Redesigning a nanobody against grapevine GEP4

A helix-borne tyrosine, flanked by an arginine and lying near the proline-rich C-terminal tail, was the most distinctive residue of this site. The target was the mitochondrial phosphatidylglycerophosphatase GEP4 from Vitis, and the binder was a nanobody (VHH). All structures and outcomes here came from computed predictions of the interface, and none was measured.

Target sequence: MWWADLKAALGQRFNFEGIICSAVVLAKDRHLALPHVAVPDIRYIDWAELHRRGFKGVVFDKDNTLTKPYSLTLWEPIGSSLQQCKSVFGHDIGVFSNSAGLYEYDPDGSKARVLEGAIGIEVIRHRVKKPAGTAEEIEKHFGCASSLLIMVGDRPFTDIVFGNRNGFLTILTEPLSLAEEPFLVKQVRKLEAFVVNRCYKRGLKPTNHSLLPDAQECVKNPPPL

Starting nanobody: QVQLVETGGGLVQPGGSLRLSCTASGFTFSKYWMNWVRQAPGKGLEWLSRISRAGIFMKYADSVKGRFTISRDNAKNTLYLQMNSLQPDDTAVYFCARETFDDDTDRVILDSWGQGTQVTVSS

In silico complex, binder last:
């Protein structure tokens, strides 16, 4: 009984490929780890404004963006925001995950199908392990260029680097829960925070997105006082 | 109970500097984005700045950008505002405030406030 749980925890793969890819990319193009905008969670995003600006679809990471780690159910407090996103973008919403829908870790698509049933959003099937690779499979899924798409995730080294490399508008969210993450994942988060902070201290800025030069315009702010 | 206490206000000459502190208790400080707001005599509230949980992402009102710096120390449960190049129109009561999302109104709100600290810029 405890052996099965221990083997599952120890069998989790650490994303060394993602770390190496991020290090190589950031040695050359350090600003790619910097999001266009950061928010506490997706409730802060004005989906209607993004659609008005000409964006055609939204791509989400799953873990710590839509669900807590190891959960296959939506984090309940963001439900109304996700419903607003669906009402604005219709079926042009997808999950792009390094687990569910990635053939290496979900070869029969069973994780993807369970997640789709639980959250009502299509999970993109693909072979790309973020931050590496191109947006080709995502572009085929949406039928448009990734420059018309939004990437939403909580990881600078995977979600933000992948999105910026491929021309997405990138929105960084805070993780929903750190309590259930493995020790090594927590250490990578510390490294991500350190690198991003060092980039800002060196005066690096994210690139502008042509559809939304001031990305803060898509973010809900405290009301006028 | 949530409690925010601002300190560090006072009288300063134009061009001077001042550092405000806000000590938090009664909640997990590191789980919340934090804000500074001020109220000048006879005027409404003016939002100044916000800072993310880890202190990496900051935003400033145009009126203070380049002169004020928000920061936090989560180990000390303390929020800071470094104010440089102060001018007479910076005279106000300065508040720290905790940010949250109000699901009922679908809005970002400032749900807990300190009592404020007076900053007076005068020769």
């Amino acid at each position: 009984m405890w052996w099965a749980d221990l083997k599952a925890a120890l069998g989790q793969r650490f994303n060394f490929e993602g770390i190496i890819c991020s290090a190589v990319v950031l040695a050359k193009d350090r600003h790619l780890a910097l999001p266009h905008v950061a928010v506490p969670d997706i409730r802060y995003i004005d989906w209607a404004e993004l659609h008005r600006r000409g964006f055609k679809g939204v791509v989400f990471d799953k873990d710590n963006t839509l669900t807590k780690p190891y959960s296959l159910t939506l984090w309940e407090p963001i439900g109304s925001s996700l419903q607003q996103c669906k009402s604005v973008f219709g079926h042009d919403i997808g999950v792009f995950s390094n687990s569910a829908g990635l053939y290496e870790y979900d070869p029969d698509g069973s994780k993807a199908r369970v997640l789709e049933g639980a959250i009502g959003i299509e999970v993109i099937r693909h072979r790309v392990k973020k931050p590496a690779g191109t947006a080709e499979e995502i572009e085929k899924h949406f039928g448009c260029a990734s420059s018309l798409l939004i990437m939403v995730g909580d990881r600078p080294f995977t979600d933000i680097v992948f999105g910026n490399r491929n021309g997405f508008l990138t929105i960084l969210t805070e993780p929903l829960s750190l309590a259930e993450e493995p020790f090594l994942v927590k250490q990578v988060r510390k490294l991500e925070a350190f690198v991003v902070n060092r980039c800002y201290k060196r005066g690096l800025k994210p690139t502008n997105h042509s559809l939304l030069p001031d990305a803060q315009e898509c973010v809900k702010n405290p009301p006028p006082l | 109970q949530v409690q925010l206490v601002e300190t560090g206000g006072g009288l300063v000459q134009p061009g001077g500097s001042l550092r405000l502190s806000c000590t938090a208790s009664g909640f997990t400080f590191s789980k919340y984005w934090m804000n500074w707001v001020r109220q000048a005599p006879g005027k409404g509230l003016e939002w100044l700045s916000r800072i993310s949980r880890a202190g990496i992402f900051m935003k400033y009102a145009d009126s203070v950008k380049g002169r004020f710096t928000i920061s936090r120390d989560n180990a000390k449960n303390t929020l800071y505002l470094q104010m440089n190049s102060l001018q007479p129109d910076d005279t106000a009561v300065y508040f720290c405030a905790r940010e949250t999302f109000d699901d009922d109104t679908d809005r970002v709100i400032l749900d807990s406030w300190g009592q404020g600290t007076q900053v007076t810029v005068s020769s």

Numbering ran sequentially along each chain, without an antibody scheme. In the starting model that tyrosine, Tyr44, met Glu99, Phe101 and Val108 of the nanobody's CDR3. In CDR2, Phe57 lay on a hydrophobic patch of the target, with Ile56 alongside. Trp33 of CDR1 and Arg53 of CDR2 engaged target Glu174, while framework residues Val37, Leu45 and Trp113 gathered around target Leu225.

At each step, a script made replacements in the parent sequence, meaning the best design up to that point.

1. Aspartate 103 to glutamate lengthened a CDR3 side chain that formed a salt bridge with target Arg43. Predicted affinity fell, and the parent sequence was kept. Glu103 still paired with Arg43. Elsewhere the binder gained hydrogen bonds to target Ser80 and the Lys220 backbone, while Trp33 lost target Glu174 and Ile56 lost target Ala193. Accommodating the extra methylene may have shifted the fit, although this mixed exchange of contacts did not settle the cause.

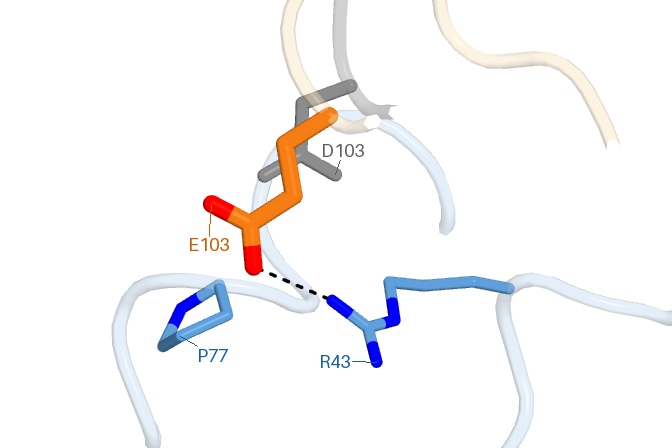
Aspartate 103 to glutamate, with the old side chain in gray, the new one in orange, and target Arg43 and Pro77 in blue. Only one of the repeated predictions is pictured each time, with dashes for its possible hydrogen bonds; the text counts only contacts that most of the models share.

2. Arginine 50 to leucine and serine 52 to threonine came together in CDR2. Arg50 had only grazed target Pro40, Tyr44 and Asn221, and Ser52 had lightly touched target Glu174. Computed binding went down sharply, and both replacements were dropped. The nanobody could no longer be placed reliably, so there were no new contacts to read. Either original residue might have supported the shape of CDR2 despite having little contact with the target.

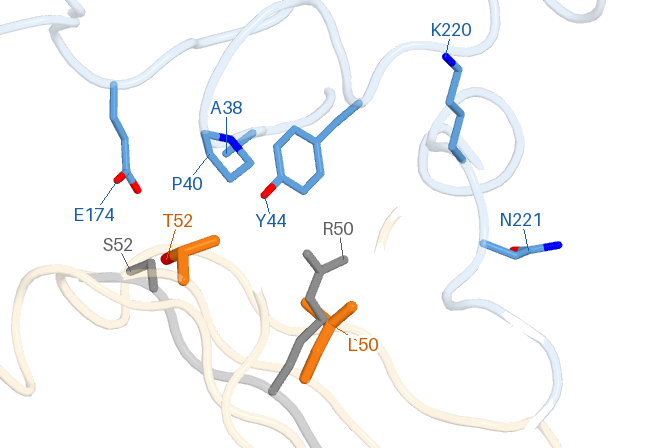
Arginine 50 to leucine and serine 52 to threonine, near target Pro40, Tyr44, Glu174 and Asn221.

3. Leucine 110 to threonine changed a CDR3 residue that rested against Pro222 and Leu225 in the target's tail. The variant scored below the parent sequence and was set aside. Thr110 only brushed target Pro223, binder Trp113 came away from Leu225, and binder Arg53 lost its salt bridge to Glu174. A shorter, partly polar side chain probably could not reproduce leucine's fit against this nonpolar stretch.

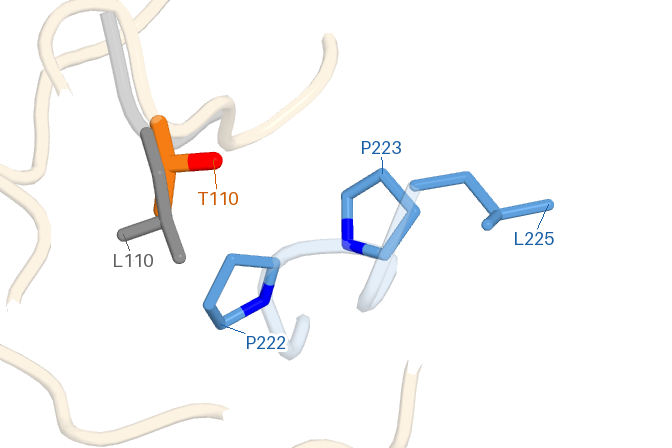
Leucine 110 to threonine beside target Pro222, Pro223 and Leu225.

4. Phenylalanine 101 to histidine was paired with leucine 110 to asparagine, both in CDR3. Phe101 had lain against target Arg43 and Tyr44, and Leu110 against target Pro222 and Leu225. The pair was predicted to be strongly deleterious and was not kept. No dependable bound arrangement emerged. Making both hydrophobic positions more polar plausibly weakened the packing on helix and tail, but the share of each replacement remained unknown.

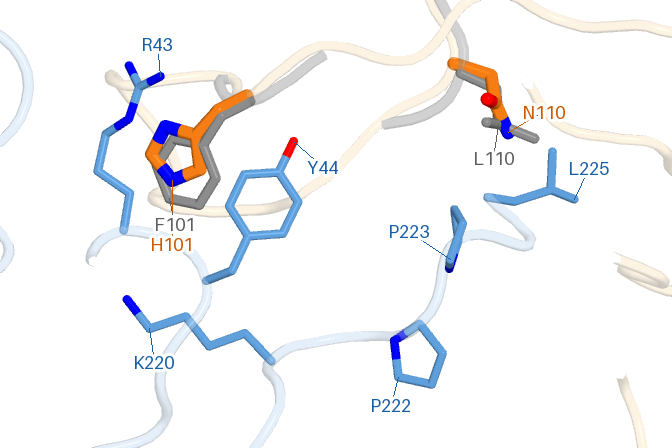
Phenylalanine 101 to histidine and leucine 110 to asparagine, with target Arg43, Tyr44, Pro222 and Leu225.

5. This step combined arginine 50 to phenylalanine with phenylalanine 57 to tyrosine in CDR2. Arg50 had made only glancing contacts with target Pro40, Tyr44 and Asn221, whereas Phe57 had nestled among target Pro35, Ala38, Leu172, Val196 and Tyr200. Predicted affinity fell steeply, leaving the parent sequence in place. The modelled complex was too uncertain to interpret. A hydroxyl in a hydrophobic patch can be costly to bury, and a rigid ring at position 50 might have crowded its neighbours, so either could have been responsible.

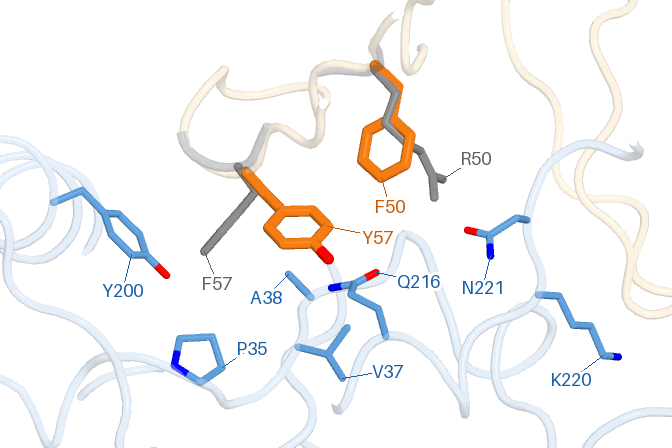
Arginine 50 to phenylalanine and phenylalanine 57 to tyrosine, overlaid on the parent's pose near target Pro35, Ala38, Tyr200 and Asn221.

6. Aspartate 103 to proline and aspartate 106 to glutamate altered the CDR3 residues that formed salt bridges with target Arg43 and Lys220, respectively. The modelled interface deteriorated, and neither replacement was carried forward. Pro103 had no lasting contact with the target, and Glu106 hydrogen-bonded to target Ser80 instead of pairing with Lys220. The lost charge pairing was a likely cause, though proline may also have constrained the loop.

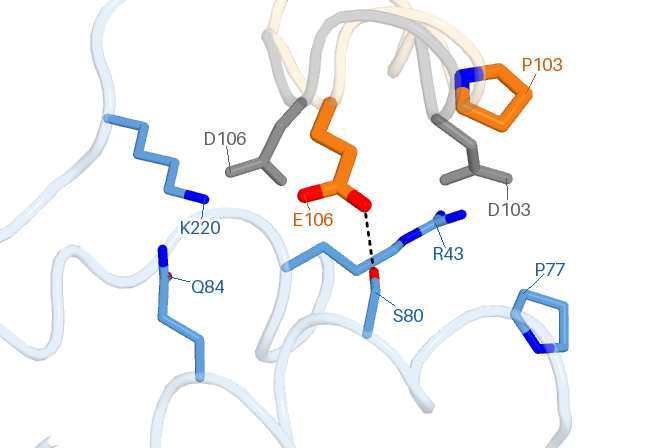
Aspartate 103 to proline and aspartate 106 to glutamate, with target Arg43, Ser80, Gln84 and Lys220.

7. Leucine 110 to isoleucine moved the branch point of the side chain that touched target Pro222 and Leu225. Computed binding went down, so leucine stayed. Ile110 made only a faint contact with Leu225. Binder Arg50 gained a hydrogen bond to the target's Lys220 backbone, while Trp33 and Ile56 lost target Glu174 and Ala193, respectively. Since isoleucine is as large as leucine and similarly nonpolar, the result suggested that shape mattered here.

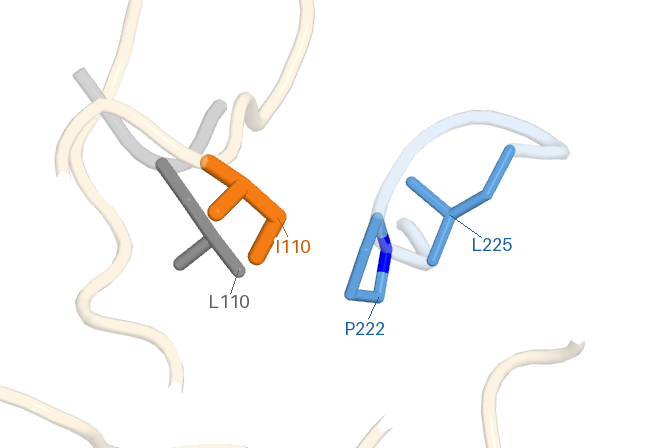
Leucine 110 to isoleucine next to target Pro222 and Leu225.

8. Arginine 53 to tyrosine replaced the CDR2 residue that lay against target Glu174 and formed a salt bridge with it. This was predicted to be deleterious, and the parent sequence stood. Tyr53 touched target Pro40 and Glu174 without any charge pairing. The binder also picked up contacts with target Val37, Val219 and the Lys220 backbone, while Trp33 again left Glu174 and Ile56 left Ala193. The ring's bulk may have pushed the nanobody into a less suitable position.

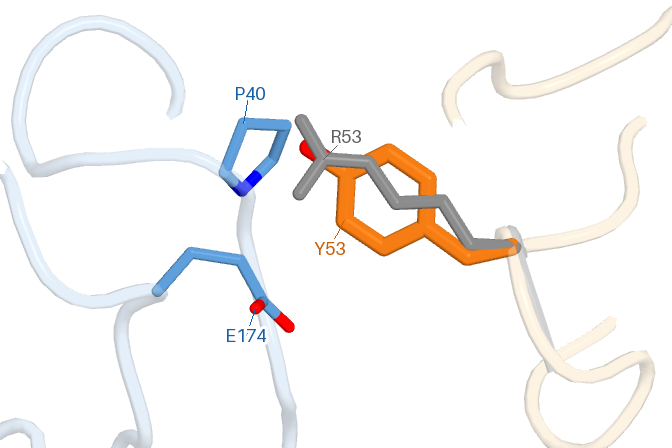
Arginine 53 to tyrosine near target Pro40 and Glu174, with the old binder overlaid on the new pose.

9. Glutamate 99 to arginine reversed the charge of a CDR3 residue that hydrogen-bonded to target Tyr44. The variant scored far below the parent sequence and was discarded. It gave no trustworthy placement on the target. A long, positively charged side chain was probably hard to accommodate beside the rings of target Tyr44 and Pro222.

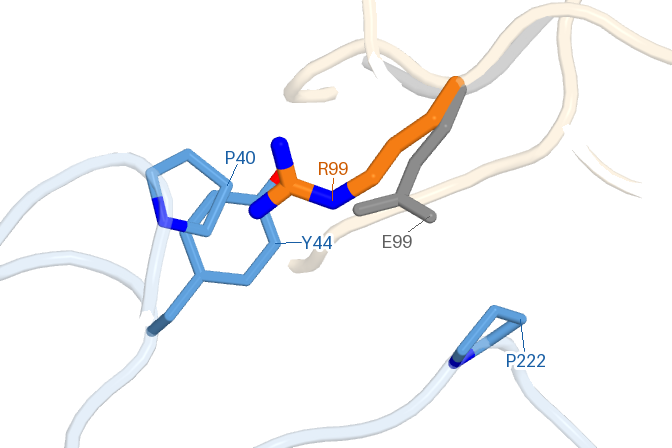
Glutamate 99 to arginine, overlaid on the parent's pose with target Pro40, Tyr44 and Pro222.

10. Arginine 53 to serine put a small polar residue in place of the salt-bridge partner of target Glu174. The replacement was predicted to be about neutral, and the parent sequence was retained. Ser53 hydrogen-bonded to Glu174, which suggested that a positive charge was dispensable here. Binder Arg50 gained its bond to the Lys220 backbone, and Trp33 and Ile56 lost the same contacts as in steps 1, 7 and 8. Those losses alone were therefore unlikely to explain the earlier declines.

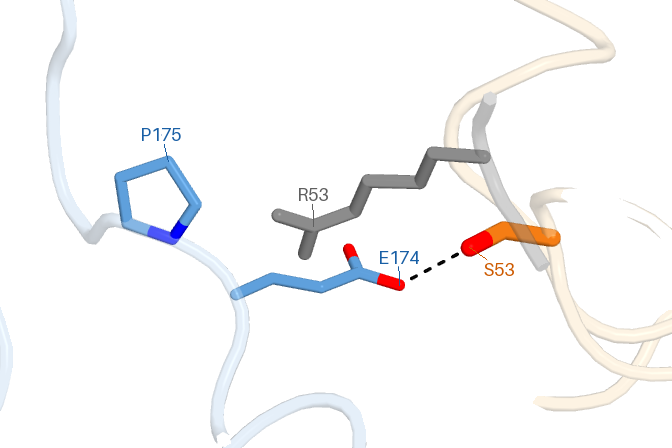
Arginine 53 to serine beside target Glu174 and Pro175.

11. Glutamate 99 to leucine exchanged the acid that hydrogen-bonded to target Tyr44 for a nonpolar side chain. Predicted affinity rose, and this variant became the parent sequence. Leu99 settled against target Tyr44 and Pro222, and the backbone of binder Phe101 now hydrogen-bonded to Tyr44, although Arg53 lost its salt bridge to target Glu174. Taken with step 9, this suggested that the spot preferred a hydrophobic group to either charge, with the binder's backbone able to supply the tyrosine's polar partner.

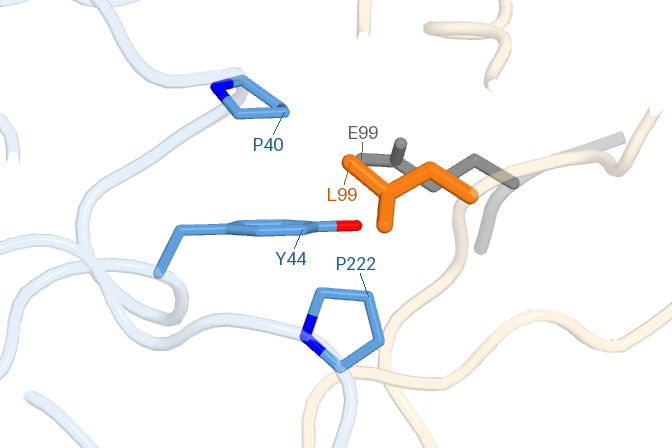
Glutamate 99 to leucine among target Pro40, Tyr44 and Pro222.

12. Valine 108 to serine changed a CDR3 residue in contact with target Tyr44, Lys220, Asn221 and Pro222. The modelled interface improved, and Ser108 joined Leu99 in the parent sequence. Serine still touched Tyr44 and now hydrogen-bonded to the backbone of Lys220 and Asn221. A compact side chain without valine's branching probably sat more easily against the tail's main chain, where its hydroxyl could also find partners.

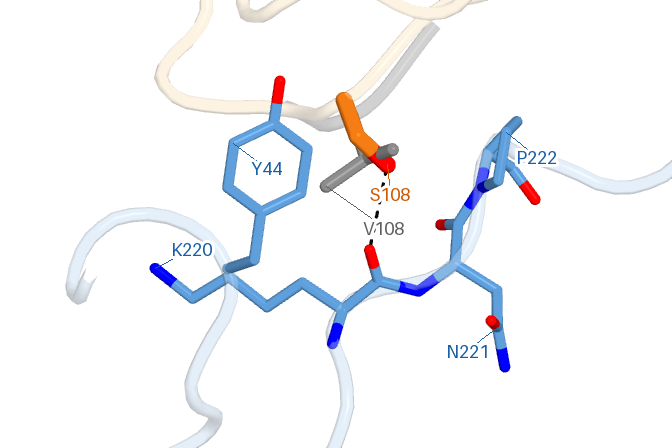
Valine 108 to serine with target Tyr44, Lys220, Asn221 and Pro222.

13. Alanine 54 to glutamine in CDR2 was combined with serine 108 to valine. Ala54 had no consistent target contact, while Ser108 had touched target Tyr44 and bonded to the tail's backbone. Computed binding went down a long way, and the pair was rejected. Gln54 found no stable partner, and Val108 resumed its former packing without the hydrogen bonds. Target Glu174 lost its contacts with Trp33 and a backbone hydrogen bond with Arg53, while binder Asp106 gained a bond to target Ser80. Undoing step 12 probably explained part of the fall, and glutamine may have added to it.

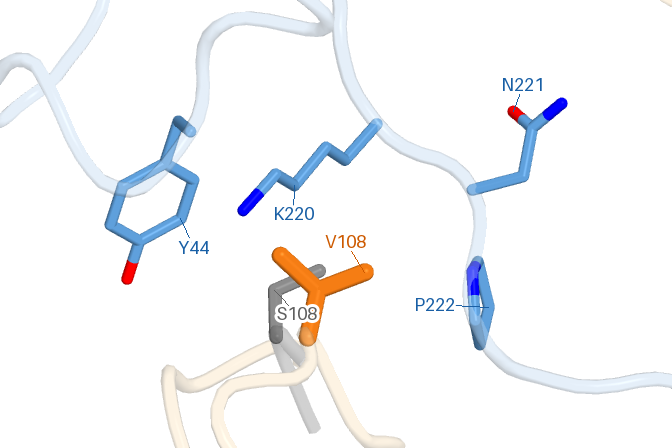
Serine 108 to valine beside target Tyr44, Lys220, Asn221 and Pro222.

14. Leucine 110 to methionine placed an unbranched side chain where leucine had met target Pro222 and Leu225. Predicted affinity fell sharply, and the parent sequence was unchanged. Met110 touched the same residues, and the only contact lost was the backbone hydrogen bond between binder Arg53 and target Glu174. The contacts did not explain so large a fall, though it agreed with a preference for leucine's particular shape.

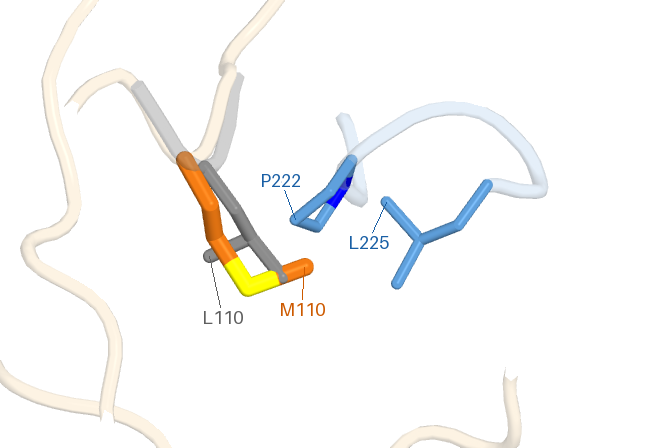
Leucine 110 to methionine against target Pro222 and Leu225.

15. Aspartate 104 to glutamate and serine 108 to proline were made together in CDR3. Asp104 had no persistent contact with the target, and Ser108 had engaged target Tyr44 and the backbone of Lys220 and Asn221. The variant scored above the parent sequence and took its place. Glu104 likewise had no regular partner, while Pro108 lay against target Tyr44, Lys220, Asn221 and Pro222. Valine had touched the same residues, so contacts alone did not account for the gain. Proline's compact ring may have fitted better or stiffened the loop, but its effect could not be separated from that of Glu104.

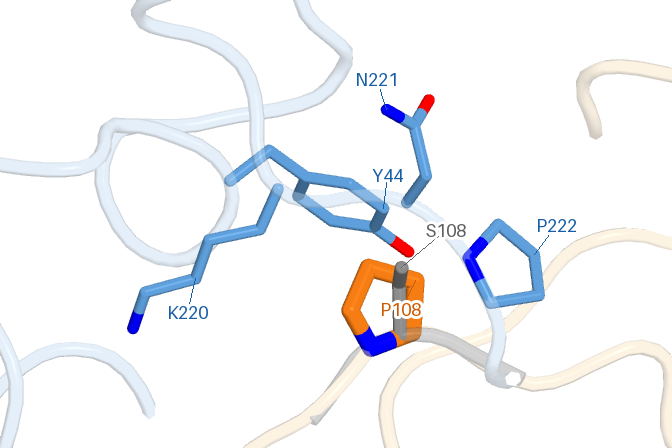
Serine 108 to proline among target Tyr44, Lys220, Asn221 and Pro222.

16. Arginine 53 to phenylalanine replaced a residue that by now leaned on target Glu174, bonded to it through its own backbone, and hydrogen-bonded to the backbone of target Pro175. The modelled interface deteriorated severely, so arginine was kept. Phe53 still touched Glu174 but made neither hydrogen bond, and binder Ile56 lost target Asn197. Together with the tyrosine and serine results, this suggested that the position tolerated a flexible or small polar residue better than an aromatic ring.

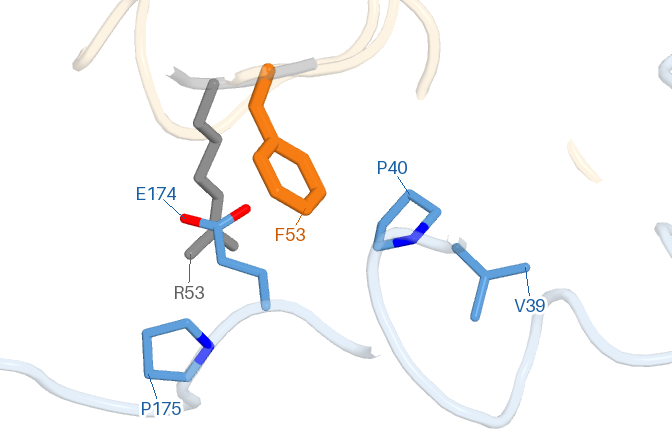
Arginine 53 to phenylalanine near target Val39, Pro40, Glu174 and Pro175.

The best design overall came from step 15, and its predicted affinity was far above that of the starting nanobody, with a confidently modelled interface. Relative to the start, it carried glutamate 99 to leucine, aspartate 104 to glutamate and valine 108 to proline.

Final nanobody: QVQLVETGGGLVQPGGSLRLSCTASGFTFSKYWMNWVRQAPGKGLEWLSRISRAGIFMKYADSVKGRFTISRDNAKNTLYLQMNSLQPDDTAVYFCARLTFDDETDRPILDSWGQGTQVTVSS

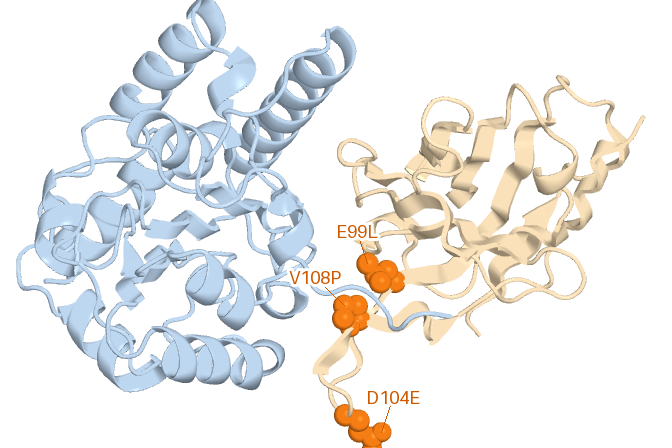
The whole final complex, with the target in pale blue, the binder in pale orange, and side chains that differ from the start as orange spheres.

For this target, the predictions favored a binder whose CDR3 fitted closely against target Tyr44 and the tail from Lys220 to Pro222. That meant leucine rather than a charged residue at position 99, and a compact residue at 108, either serine or, alongside Glu104, proline. At 110 they favored leucine specifically, since even isoleucine and methionine lowered predicted affinity. They also favored keeping the aspartates at 103 and 106 opposite target Arg43 and Lys220.

The rest of the modelled interface rested on binder Phe101 against target Arg43 and Tyr44, Ile56 and Phe57 on the patch around target Tyr200, Trp33 and a hydrogen-bonding residue at 53 beside target Glu174, and the hydrophobic framework around target Leu225. Of these, only position 53 was varied alone, so the case for the others came mainly from their contacts. The predictions argued against aromatic rings at 53, arginine at 99 and a longer acid at 103, and, with less certainty about the individual causes, against replacing Arg50 or making Phe57 and Phe101 more polar.